The target was the GA module-containing protein of Staphylococcus aureus.

Target sequence: GSKFINEDKPQKDAYQAAVQQAKDLINNTGNPTLDKSQVEQLTQEVKTAKDNLHGDQKLARHQQQAVTTVNALPNLNLAHQQALTDAIKAAPTRTQLAPHVHTATELDHALVTLKNSVDHVNVDIVEPT

Starting minibinder: NKKEKILEAFYKEEDKIHKDLYDKAKAKGLSPDNIDDKDPDDYFDSVLKAAKKYKKKIDEEEKKQ

Modelled complex:
Amino acid sequence: GSKFINEDKPQKDAYQAAVQQAKDLINNTGNPTLDKSQVEQLTQEVKTAKDNLHGDQKLARHQQQAVTTVNALPNLNLAHQQALTDAIKAAPTRTQLAPHVHTATELDHALVTLKNSVDHVNVDIVEPT
Amino acid sequence: NKKEKILEAFYKEEDKIHKDLYDKAKAKGLSPDNIDDKDPDDYFDSVLKAAKKYKKKIDEEEKKQ
């Protein structure tokens, strides 16, 4: 789920390793040398690795920061703000959020550049005629 | 015109913060095209701080009018 996808790589790796160790243990349950304390230890390791995942909380925090940043951009109209913030809120991973914020900032810059270019052309047309 | 200077400073700062995100990933030996291997925590905190700083400056210029 989103919790796993949005975690940092060390936490992802630790969770995947713990899950793989548990799978290996289960697949070897026909081995008479396996004991209860080994099963209990691996169960706790999987539980601890799962509890260390913070991906949903990191995604929500970064979504909030991204929305706040987009809404602070002064040249986006309401339609631009709504579309960009909807994409941010719908993003399934926190790594997809940074490109959205950068795109919004580049759009804001392009809009102010276009406005200045239009104002420059209008001044030239009016004055020389 | 003061607002344009403030905005240009913000755009340059955001572009640098965004570039630093990808440069940090590259320094760790990660592909710049593999976004799952990047750590964006410093990016969001830095961009939000910059956005608040420059919005405050713009709001202050608007009050002088």

All structures and binding changes described here were computed predictions, not measurements.

## Candidate 1: Y11F

Binder Tyr11, in helix 1, lay against target Thr105, Asp108, His109 and Val112 and hydrogen-bonded to Asp108. Predicted binding by the Y11F variant trailed far behind that of the starting sequence, which remained the working design. The variant could not be placed reliably on the target. Phenylalanine lacks only the hydroxyl, so that group's hydrogen bonding probably mattered.

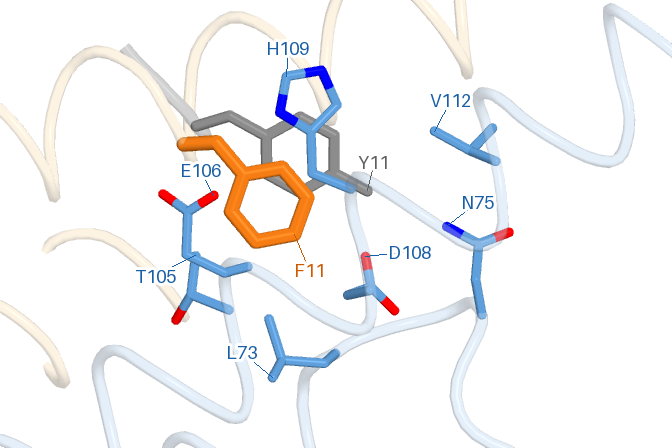
Y11F overlaid on the earlier pose, with the old side chain gray, the new one orange, and target residues, including Asp108 and His109, blue. The close-ups each come from a single predicted structure, whose polar contacts are dashed; a bond that most other predictions lack is treated as absent in the text.

## Candidate 2: E14Q

Binder Glu14, in helix 1, hydrogen-bonded to target His102 and also touched Thr105. The E14Q variant was predicted to bind far worse, and no dependable complex emerged. Glutamine keeps the shape of glutamate without its charge, which suggested a need for the carboxylate.

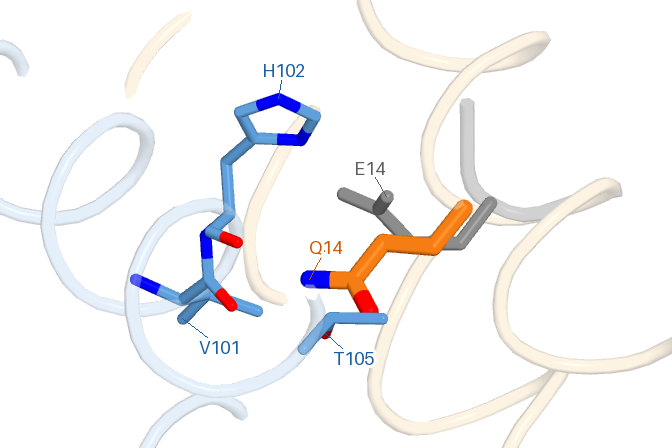
E14Q overlaid on the earlier pose, near target Val101, His102 and Thr105.

## Candidate 3: D45K

In helix 2, binder Asp45 formed a salt bridge with target Arg61 and a hydrogen bond with Gln65. Modeling suggested that D45K greatly loosened binding. The binder's position became uncertain, plausibly because lysine brought a positive charge up to the target's arginine.

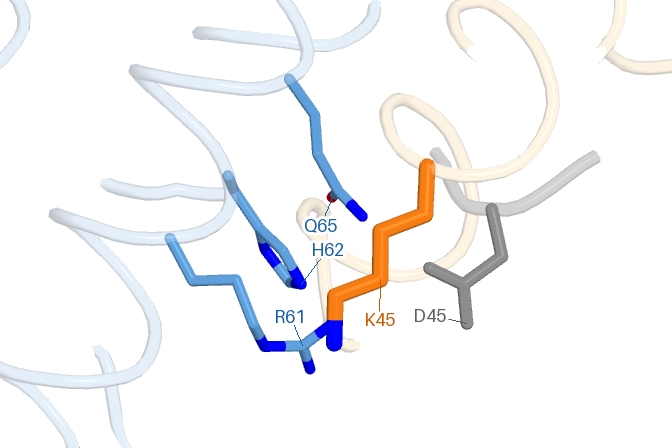
D45K overlaid on the earlier pose, near target Arg61, His62 and Gln65.

## Candidate 4: K24R

Binder Lys24, in helix 1, had no lasting contact with the target. Predicted binding by the K24R variant far surpassed that of the working design, and the mutation was kept.

Arg24 made no consistent contact either. Elsewhere, binder Leu7, Pro40 and Phe44 gained packing against target Val112, His62 and Ala66, respectively. Binder Ile35 left target Thr95, and salt bridges from binder Asp41 to target Arg94 and binder Asp45 to target Arg61 disappeared. The binder may have settled differently, but contacts at the mutated site did not explain the gain.

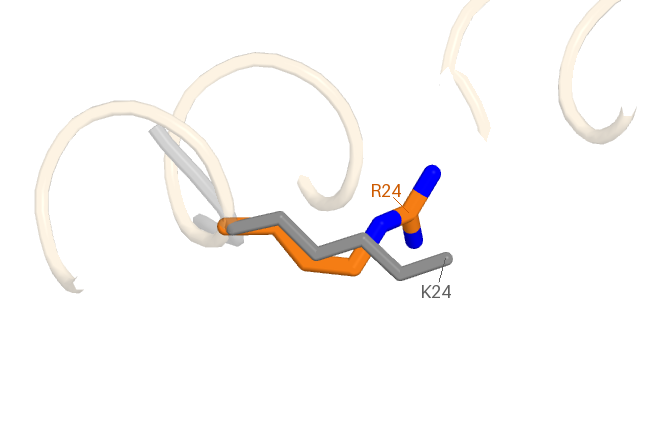
K24R, with no target residue near enough to show.

## Candidate 5: E14H

In the new working design, binder Glu14 still touched target His102 and Thr105, hydrogen-bonding to the former. The E14H variant was expected to bind worse. Histidine reached both residues but lost the hydrogen bond, and binder Tyr11 lost its bond to the backbone of target Asp108. Filling the space was apparently insufficient.

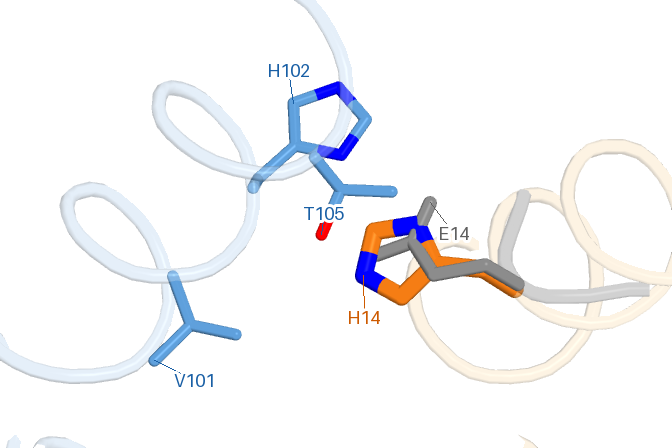
E14H beside target Val101, His102 and Thr105.

## Candidate 6: E14S

E14S shortened the same binder glutamate that met target His102 and Thr105. The modeled complex pointed to looser binding than in the working design. Serine only grazed Thr105, and binder Phe10 and Tyr11 lost their packing on that target residue. All three substitutions at this position removed the acid, the likeliest common cause of their setbacks.

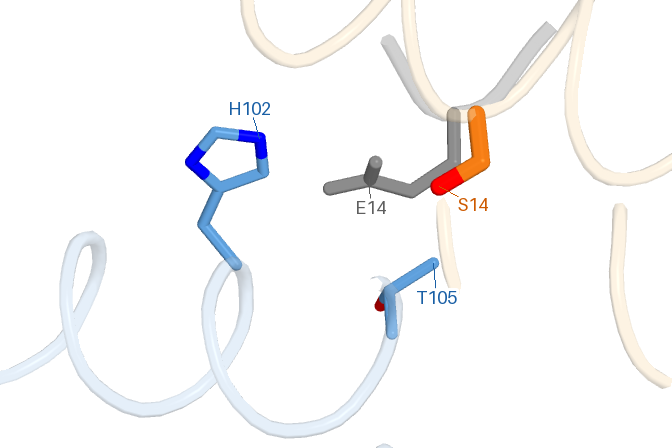
E14S beside target His102 and Thr105.

## Candidate 7: D41L

Binder Asp41, in helix 2, made a salt bridge with target Arg61 and both touched and hydrogen-bonded to His62. Computed binding by the D41L variant fell far short of the working design's. No trustworthy arrangement was found, presumably because leucine could supply neither polar interaction.

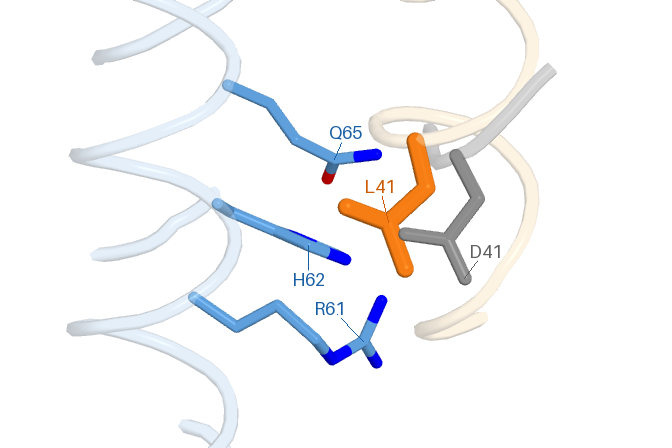
D41L overlaid on the earlier pose, near target Arg61, His62 and Gln65.

## Candidate 8: D36E

Asp36, in the binder's loop, brushed target Asp8 and Arg94. The D36E variant was predicted to bind less well. Glutamate just reached target Thr95. Helix 2 gained contacts with target Gln65, but binder Leu7 and Phe44 parted from target Val112 and Ala66, respectively. With charge unchanged, the extra length may have shifted the fit.

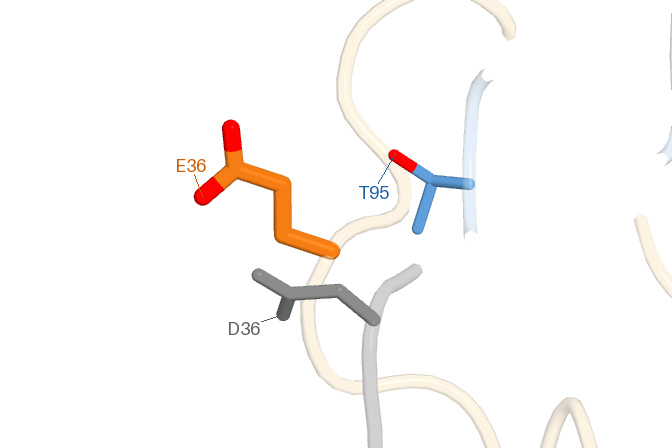
D36E near target Thr95, with the old binder overlaid on the new pose.

## Candidate 9: L48K

Binder Leu48, in helix 2, rested against target Thr68. The modeled complex suggested that L48K tightened binding, so it joined K24R in the working design.

Lysine lay along target Thr68 and Thr69 and hydrogen-bonded to Gln65 and Thr68. It probably suited this polar patch because its hydrocarbon stem preserved packing while its amine added bonds unavailable to leucine.

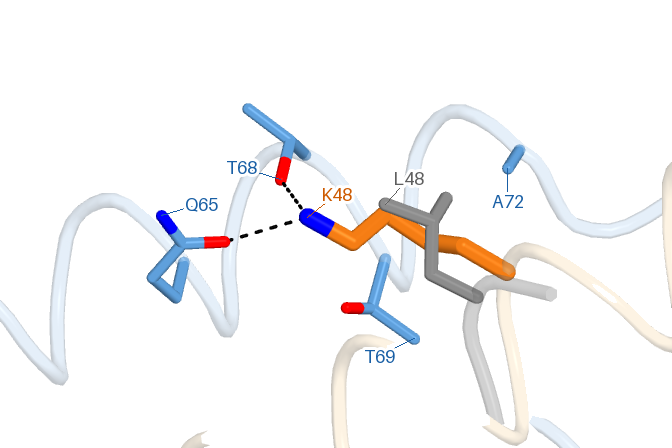
L48K among target Gln65, Thr68, Thr69 and Ala72.

## Candidate 10: P40F

Binder Pro40, early in helix 2, touched target His62. Predicted binding by the P40F variant exceeded that of the working design, which became K24R+P40F+L48K.

Phenylalanine contacted both His62 and Arg94 of the target, and an aromatic ring plausibly suited their flat side-chain groups. Binder Leu30 and Asn34 also reached target Lys9, while target Gln65 now hydrogen-bonded to binder Asp41 instead of Lys48.

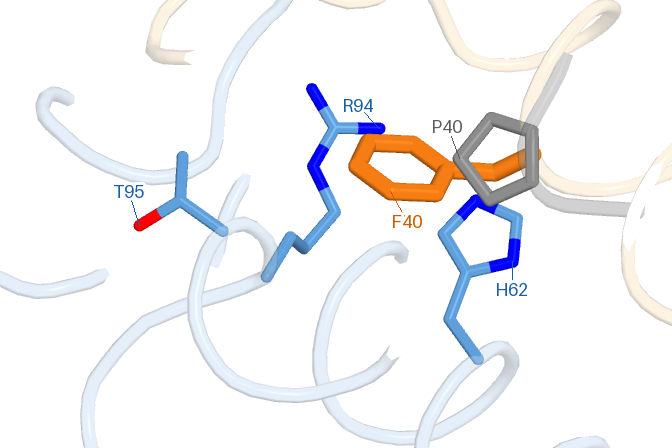
P40F beside target His62, Arg94 and Thr95.

## Candidate 11: L21K

Binder Leu21, in helix 1, made only glancing contact with target Ala98. The L21K variant was predicted to bind much worse. Lysine did pack against Ala98, but binder Asn34 left target Lys9, and binder Lys48 lost its hydrogen bond to target Thr68. A charge beside nonpolar alanine may have disturbed the wider fit.

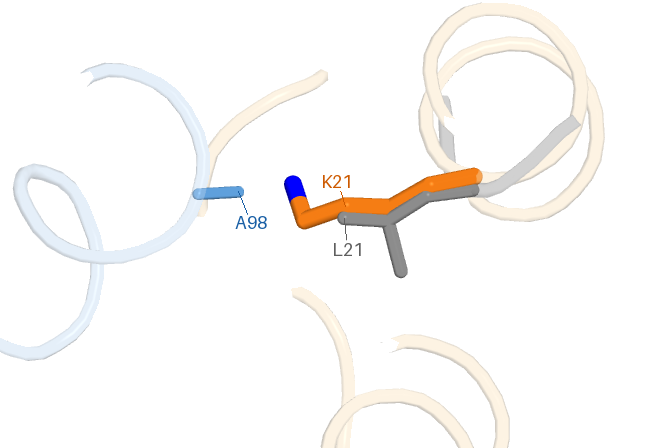
L21K beside target Ala98.

## Candidate 12: E4F

Binder Glu4, near the start of helix 1, leaned on target Asn116. Modeling indicated that E4F left binding essentially unchanged, and it was not adopted. Phenylalanine touched target Val112 as well as Asn116, but extra packing at this edge of the interface seemed to add little.

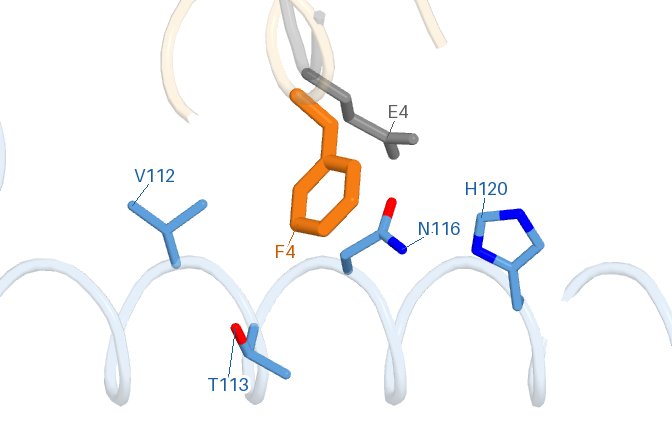
E4F near target Val112, Thr113, Asn116 and His120.

## Candidate 13: Y22L

Binder Tyr22, in helix 1, skimmed target Ala98 and Pro99. Predicted binding by the Y22L variant lagged far behind that of the working design. Leucine held no stable target contact, and binder Lys48 again lost its hydrogen bond to target Thr68. These small changes hardly explained so large a drop; perhaps the ring supported the binder's own fold.

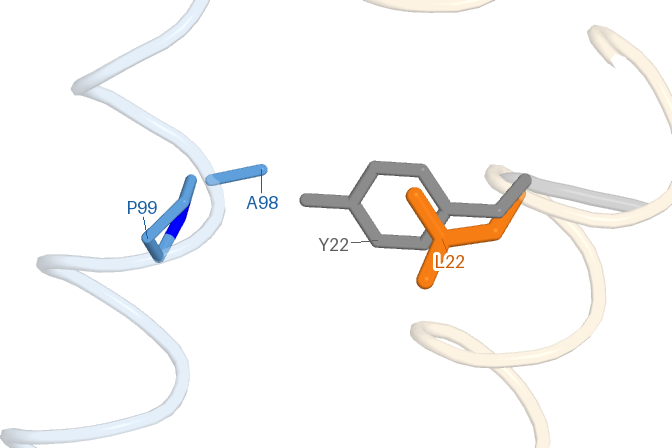
Y22L near target Ala98 and Pro99.

## Candidate 14: I35V

Ile35, in the binder's loop, lightly touched target Asp8 and Arg94. The I35V variant was expected to bind about as well as the working design and was not retained. Valine kept the same faint contacts, so the missing carbon appeared dispensable.

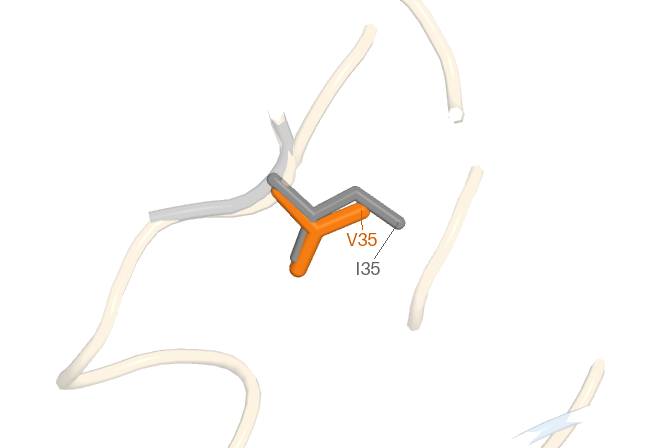
I35V, with no target residue close enough to draw.

## Candidate 15: L7V

Binder Leu7, in helix 1, sat against target Pro74 and Val112. The modeled complex suggested no real change in binding with L7V, and the working design stood. Valine only grazed target Val112, but binder Tyr11 gained packing there, possibly compensating.

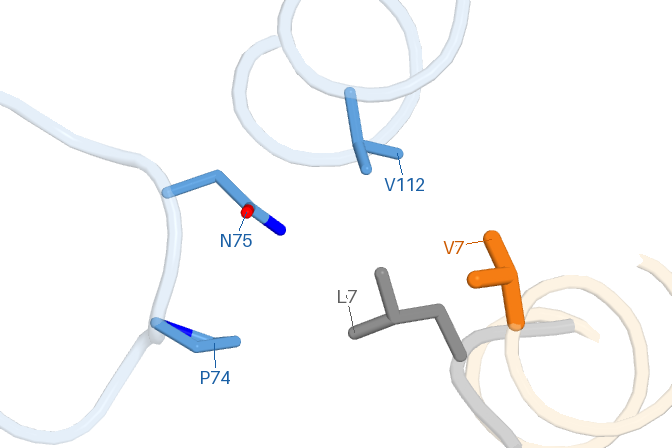
L7V near target Pro74, Asn75 and Val112.

## Candidate 16: Y43W

Binder Tyr43, in helix 2, packed against target Ala98 and Val101 and hydrogen-bonded to the Ala98 backbone. Computed binding by the Y43W variant trailed the working design's by a wide margin.

Tryptophan kept the packing but not the bond. Binder Phe44 also left target Val101, and binder Lys48 lost its bond to target Thr68. The missing hydroxyl and bulkier ring probably both contributed.

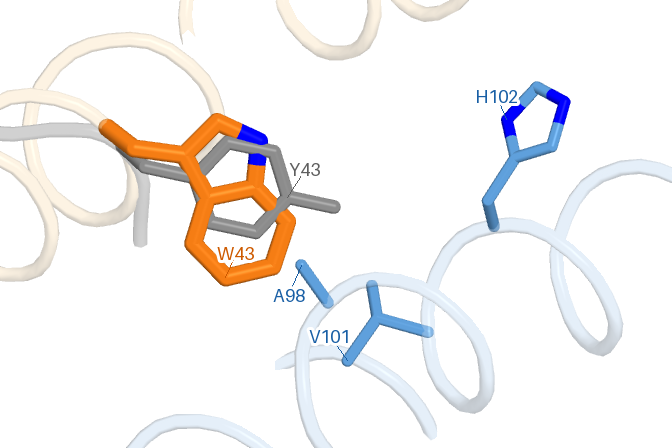
Y43W beside target Ala98, Val101 and His102.

## Candidate 17: A51Q

Binder Ala51, in helix 2, contacted target Ala72. The A51Q variant was predicted to bind about equally well and was not carried forward. Glutamine exchanged that packing for a hydrogen bond to the backbone of target Thr69, and gains and losses here and elsewhere seemed to cancel.

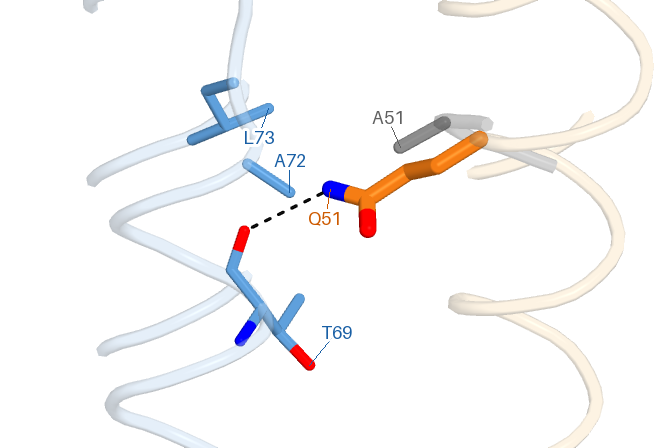
A51Q near target Thr69, Ala72 and Leu73.

## The final design and the target's preferences

The best design was K24R+P40F+L48K, with a confidently modeled interface and far better predicted binding than the start.

Final sequence: NKKEKILEAFYKEEDKIHKDLYDRAKAKGLSPDNIDDKDFDDYFDSVKKAAKKYKKKIDEEEKKQ

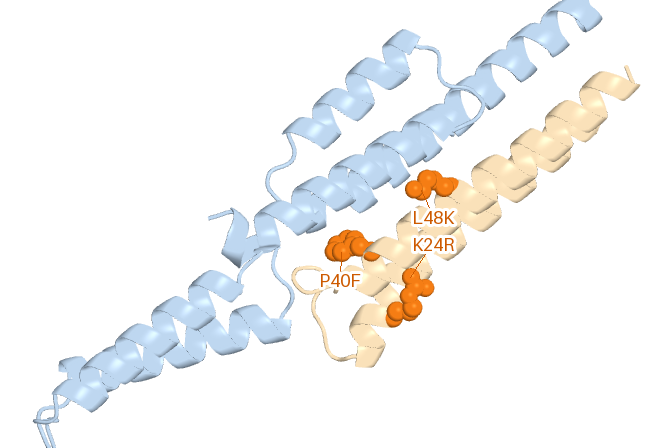
The final complex, with the target pale blue, the binder pale orange, and the K24R+P40F+L48K side chains as orange spheres.

The predictions favored specific polar groups amid the packing. On binder helix 1, these were tyrosine at 11, hydrogen-bonding to target Asp108 and Asn75, and glutamate at 14, facing target His102. On helix 2, they were aspartate at 41 for target Arg61, tyrosine at 43 for the target's Ala98 backbone, and lysine at 48 for target Thr68. Phenylalanine was preferred to proline at 40, against target His62 and Arg94. Binder Phe10, Asp37 and Phe44 also made broad contacts but were never varied.

Arginine at binder position 24, leucine at 21 and tyrosine at 22 were favored despite little or no direct contact, whereas positions 4, 7, 35 and 51 each tolerated the one mutation tried. The predictions argued against losing the hydroxyl at 11, removing the acid at 14 or 41, placing lysine at 21 or 45, lengthening Asp36, or putting tryptophan at 43.